Fitting a minibinder to a DUF3253 protein

An exposed patch of strands and loops poses an awkward chemical problem. Greasy side chains lie beside charged ones, and a binder has to cover the former without stranding the latter away from water. Our target, a DUF3253 domain-containing protein from Novosphingobium, presents just such a mixture.

Target sequence: MKVDQRGARSEIVVDAELVNWMLVRDIDPFDHAKVRVRLAGQILKDRLGRFADRSWIITSPVRSRRHLIAAGAVVRTHGSTYRLLRRSDREDLELD

Starting binder: SEERLKEIKEQLINLFSGVYGGDIYIKKIKEVATEEELKKLIKEMSSDEKAKTIKIQLKFILYVFFN

A model of the two together, with the target as the first chain:
């Protein structure tokens, strides 16, 4: 069935959108050379009903950094998948 | 401003609603009267060992609203 085949061909369900988003980097406590990257921003259209629109959130770490994380991208975290809208004018946050 | 203070408090209260023992922090947040007092309280909480599980979220709130 065409719908099943397209869904099975790695179509990613978007759980919410993030606007005014930025990257948050911190050091992995189990691998000192490895940096964990999270998204932070204002959530919109949260399909799971967790947060009101425009709430500021920080996500779980991003699953893969092989792809460019930019406006328009769909990014998977360990918790949810986000469509990224306009990037924040703020600098990315780095935690150590 | 009073509106900004309310917005920041709402974010903090939502954050601590998901935290074990968070009621004590929520009470402190509700008692704050000014943004300067709230900033000081957030800095104190971000250094508190009992709040270590949400330290990154507290630092993020400081960054968004006070930087």

The binder has 67 residues and meets the target largely through helix 4. Each mutant carries one swap and is compared with the best design so far, the incumbent. All structures are computed, and the effect of each swap is inferred from a model of the interface, not measured.

What does V64->F do in the binder's helix 4? Result: predicted binding is reduced. Valine rests against the target's W56, and its backbone hydrogen-bonds to target R90. With phenylalanine, the model cannot place the binder reliably. The ring may be too bulky for this spot, and the starting design stays.

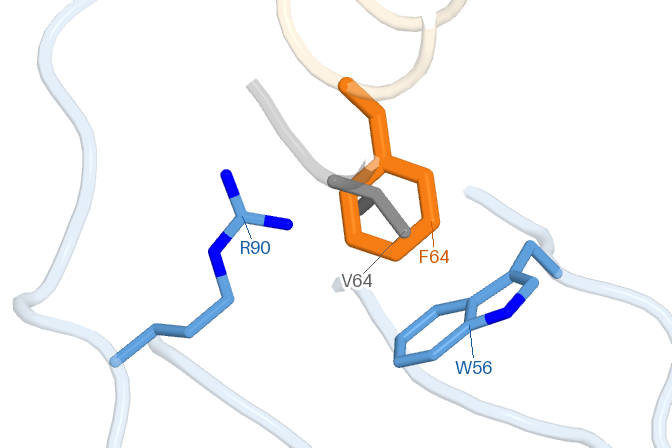
V64->F near target W56 and R90, with the old side chain in gray, the new one in orange and target residues in blue. Here and below, any dashes link polar atoms that lie close in one sampled model; some don't hold up in repeat predictions, and the text doesn't count them.

How does K59->V fare, on the same helix? Result: predicted binding is essentially unchanged. Lysine lies against the target's L95, and so does valine. That contact apparently needs neither a long side chain nor a positive charge. The incumbent keeps K59.

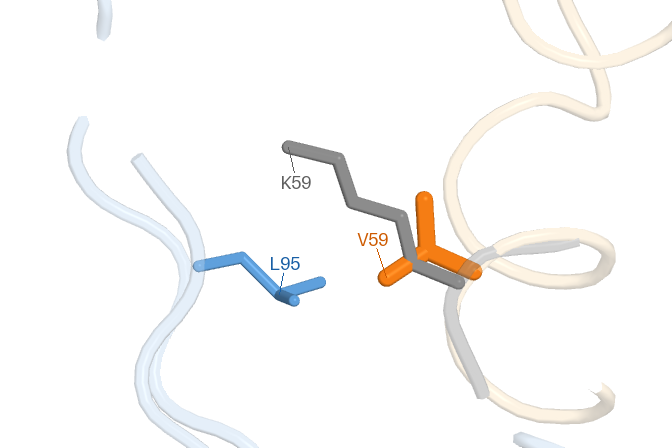
K59->V beside target L95.

What about Y63->F, which removes a hydroxyl from helix 4? Result: the swap is predicted to diminish binding. Tyrosine sits against target M22, R90 and L93 and hydrogen-bonds to the backbone of E91. Phenylalanine offers the ring alone, and the modelled complex becomes uncertain. This suggests that the hydroxyl helps anchor the helix, and Y63 stays.

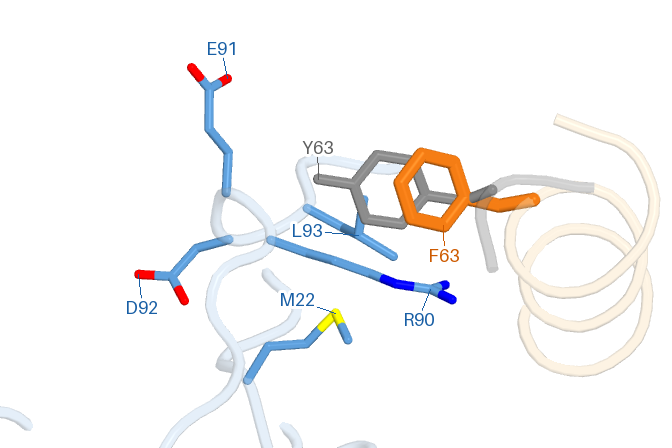
Y63->F among target M22, R90, E91 and L93.

What happens with I56->D, which puts a charge on helix 4? Result: predicted binding is improved. Isoleucine touches only the target's L95. Aspartate keeps that contact and forms salt bridges with target R36 and R38, while the binder's F60 gains a contact with target I57. The target's negative D26 is also close, but attraction to two arginines seems to outweigh the repulsion. This mutant becomes the incumbent.

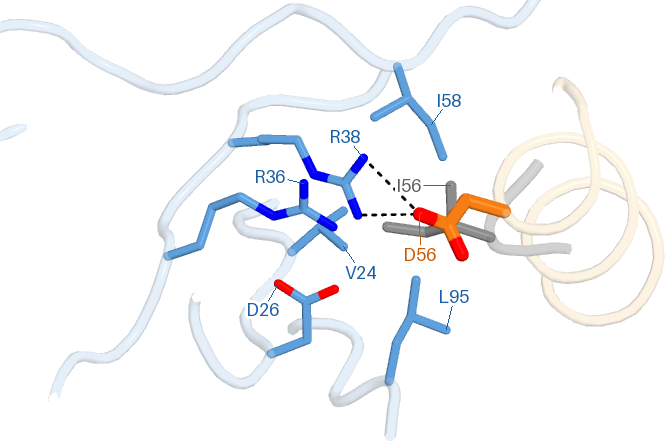
I56->D with target D26, R36, R38 and L95.

Does E36->D, in the binder's helix 3, make a difference? Result: predicted binding stays about level. Neither acid makes lasting contact with the target, so shortening the side chain while keeping its charge has little to alter. E36 is retained.

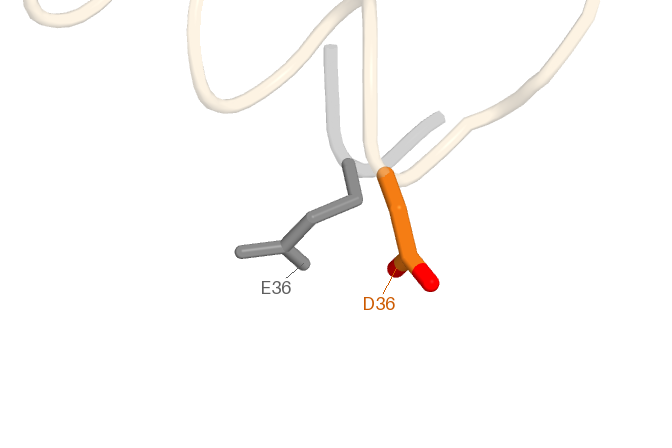
E36->D, with no target residue near enough to draw.

What does Q11->F do over in helix 1? Result: predicted binding is sharply reduced. In the incumbent, glutamine leans on the target's W56 and hydrogen-bonds to its backbone. A phenylalanine side chain cannot make that bond, which may be why this mutant has no dependable modelled position on the target. The swap is dropped.

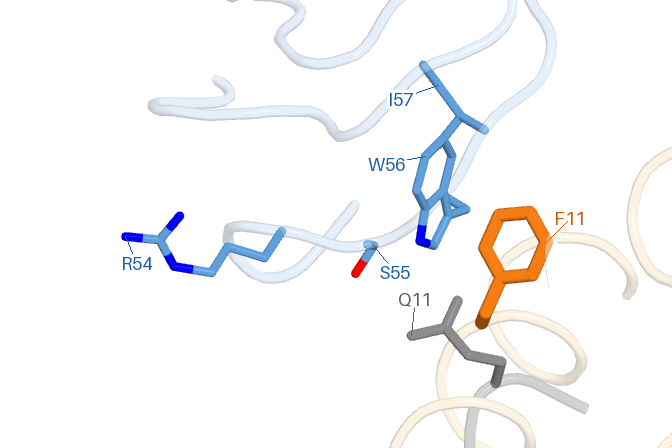
Q11->F beside target R54, S55, W56 and I57.

How does F60->W fare in the middle of the helix 4 contact? Result: it is predicted to diminish binding greatly. Phenylalanine nestles among target M22, A40, W56, I57, I58 and L93, a hydrophobic patch. With tryptophan, no trustworthy arrangement emerges. The double ring probably needs more room than the patch offers, and the incumbent stands.

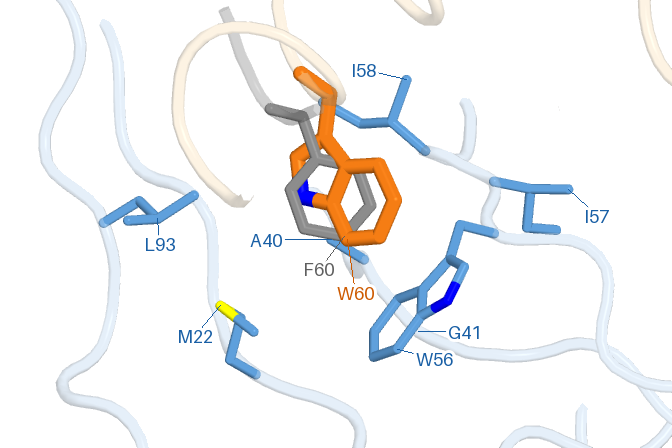
F60->W among target M22, A40, W56, I57, I58 and L93.

What about Q11->E, which trades an amide for an acid? Result: predicted binding falls steeply. Glutamate still touches target W56, but the hydrogen bond to its backbone is gone. The two side chains are nearly the same shape, yet only glutamine can donate a hydrogen bond, a likely reason for the gap. Q11 stays.

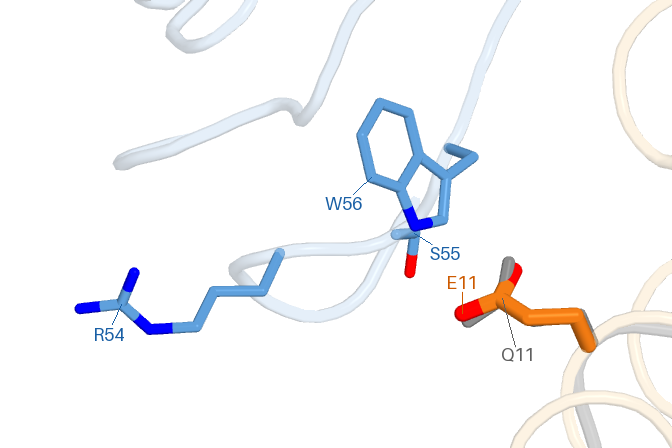
Q11->E beside target R54, S55 and W56.

What does F60->L do to the hydrophobic contact? Result: the swap is predicted to boost binding. Leucine gives up target M22 and L93 but keeps A40, W56, I57 and I58, and the binder's V64 now also presses against target R90. A smaller side chain may let the helix settle more comfortably, which would fit the tryptophan result too. The new incumbent carries D56 and L60.

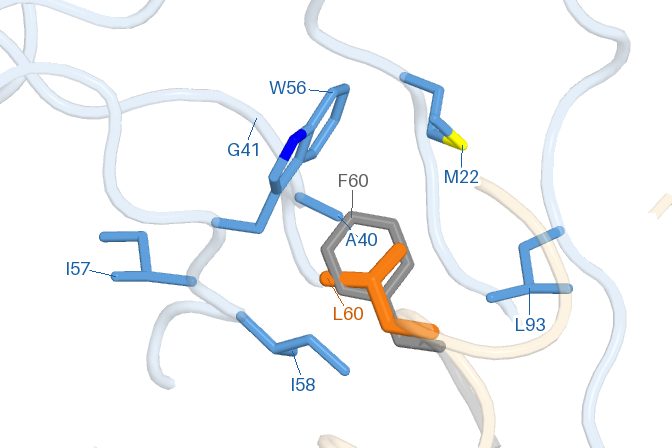
F60->L among target M22, A40, W56, I57, I58 and L93.

How does Y63->K compare? Result: predicted binding is reduced. Lysine still reaches target M22 and L93, but loses both the contact with R90 and the hydrogen bond to the E91 backbone. Its flexible chain seems a poor substitute for a rigid ring with a hydroxyl at the tip. The incumbent keeps tyrosine.

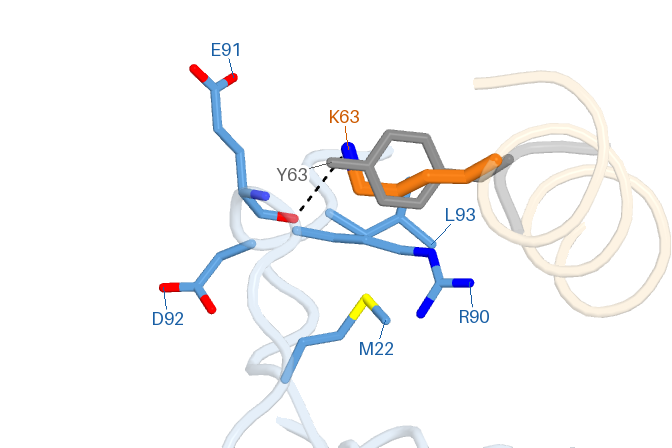
Y63->K with target M22, R90, E91 and L93.

What happens with A51->L, in a loop of the binder? Result: predicted binding is improved. Neither alanine nor leucine touches the target consistently, so the contacts do not explain the gain. An effect on the binder's own fold is possible, though that is a guess. L51 joins D56 and L60 in the incumbent.

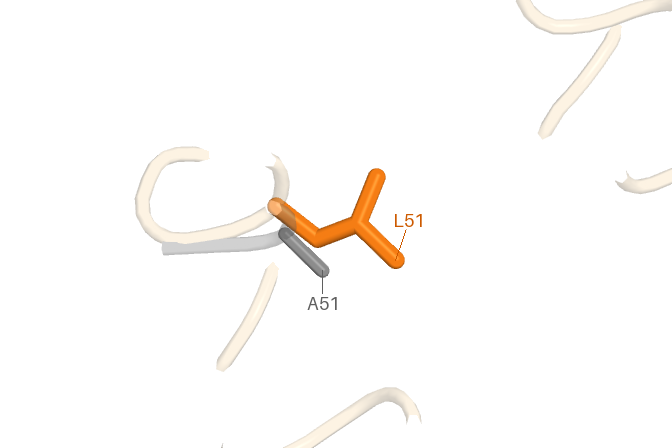
A51->L, with no target residue close enough to show.

What does Q11->R do in this incumbent? Result: predicted binding is greatly reduced. Glutamine now hydrogen-bonds to the backbones of both target R54 and W56, and lies against S55 and W56. Arginine keeps the R54 bond and still touches W56, but loses the W56 bond and the S55 contact. The binder's L60 also parts from target I57. Being a donor is apparently not enough without the right geometry, so Q11 remains.

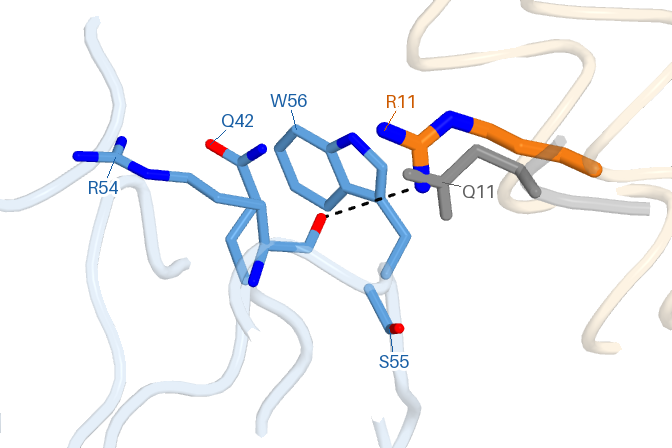
Q11->R near target Q42, R54, S55 and W56.

How does Q11->F fare now that L51 and L60 are present? Result: it is again predicted to diminish binding severely. This time the ring is modelled against target W56, but both backbone hydrogen bonds and the S55 contact vanish, and binder L60 loses target I57. Hydrophobic contact does not seem to replace those bonds. The incumbent holds.

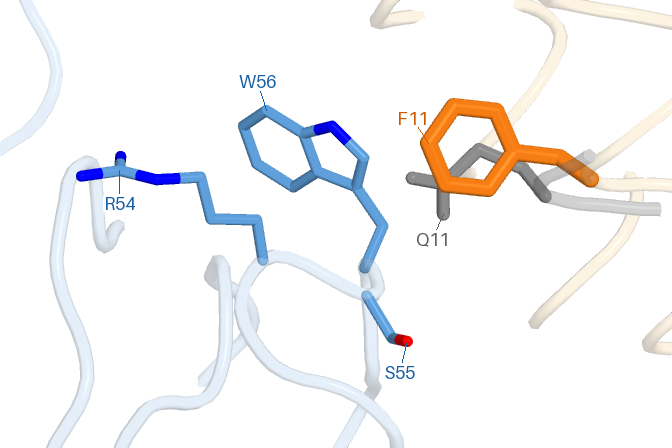
Q11->F against target R54, S55 and W56.

What about K59->E, a charge reversal on helix 4? Result: there is no real change in predicted binding. Glutamate only grazes target L95, where lysine rests against it. Neither that contact nor the sign of the charge appears to count for much, and K59 is kept.

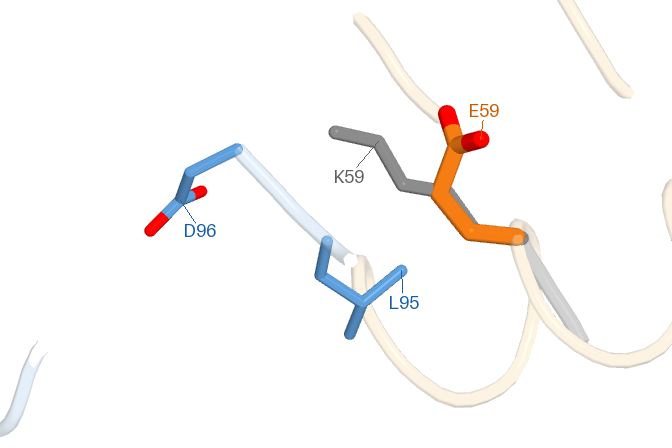
K59->E near target L95 and D96.

What does Y63->I do? Result: predicted binding is reduced. Isoleucine touches only target L93, losing M22, R90 and the bond to the E91 backbone, while binder K59 comes away from target L95. The branched side chain is probably too short to span the site, and like phenylalanine and lysine it lacks the hydroxyl. Y63 stays.

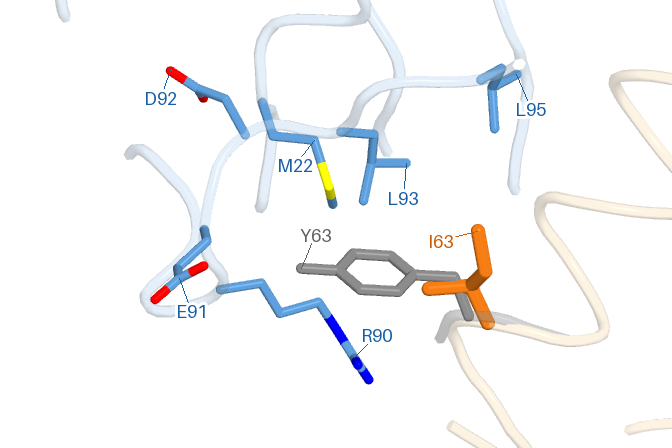
Y63->I with target M22, R90, E91, L93 and L95.

How does Q11->D compare? Result: the swap is predicted to diminish binding. Aspartate just brushes target W56 and makes neither of glutamine's backbone hydrogen bonds, as might be expected of a shorter side chain with no donor. The drop is milder than for the other swaps here, which the contacts do not explain. The incumbent keeps Q11.

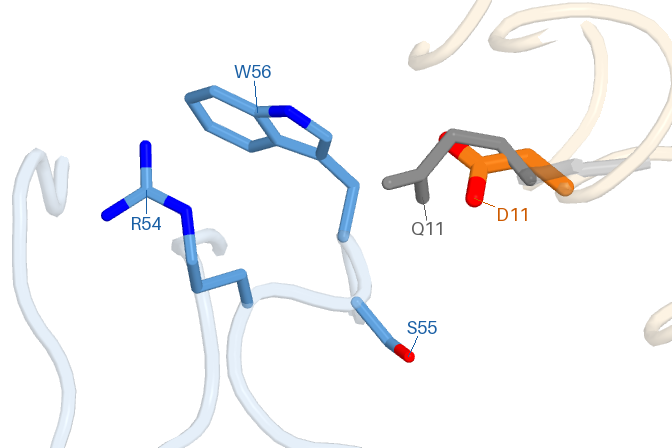
Q11->D beside target R54, S55 and W56.

What happens with K59->L? Result: predicted binding is about the same. Leucine lies against target L95 just as lysine does, and a greasier partner brings no evident benefit. K59 stays.

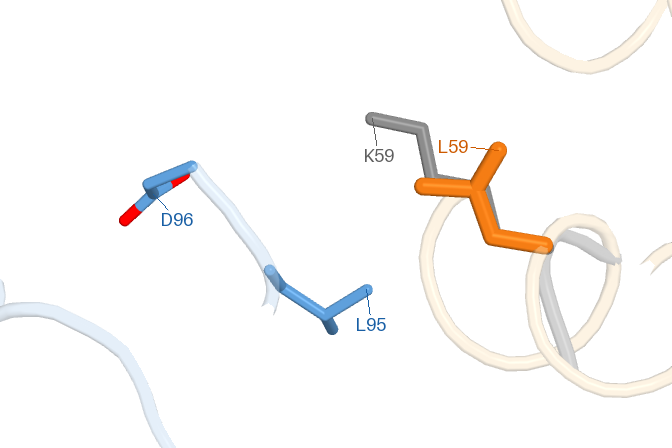
K59->L near target L95 and D96.

The best design overall carries I56->D, F60->L and A51->L. Its predicted binding is far better than that of the starting binder, and its interface is modelled with confidence.

Final binder: SEERLKEIKEQLINLFSGVYGGDIYIKKIKEVATEEELKKLIKEMSSDEKLKTIKDQLKLILYVFFN

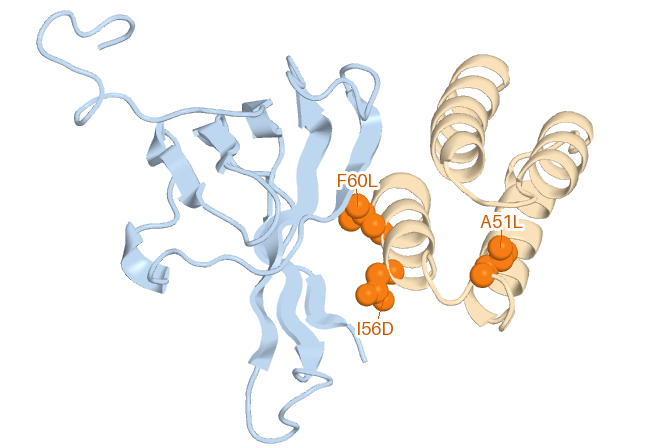
The final complex, with the target in pale blue, the binder in pale orange and the side chains that differ from the start as orange spheres.

So what does this target want? The predictions favor a hydrophobic core with precise polar contacts around it. At binder position 60, leucine suits the patch formed by target A40, W56, I57 and I58 better than phenylalanine, while tryptophan fares much worse. Binder V64 and F65 add to the cover on target W56, and valine is preferred to phenylalanine at 64. At binder position 56, aspartate is favored over isoleucine, pairing with target R36 and R38.

Two binder side chains reach for the target's backbone: Q11 bonds to R54 and W56, and Y63 bonds to E91 while resting on M22, R90 and L93. Every replacement tried at either position reduces predicted binding, and every one modelled with confidence loses the W56 or E91 bond. Binder position 59 tolerates positive, negative and hydrophobic side chains, position 36 accepts either acid, and leucine is favored at 51 for reasons unknown. The predictions argue against adding bulk at 60 or 64, and against giving up the amide at 11 or the hydroxyl-bearing ring at 63.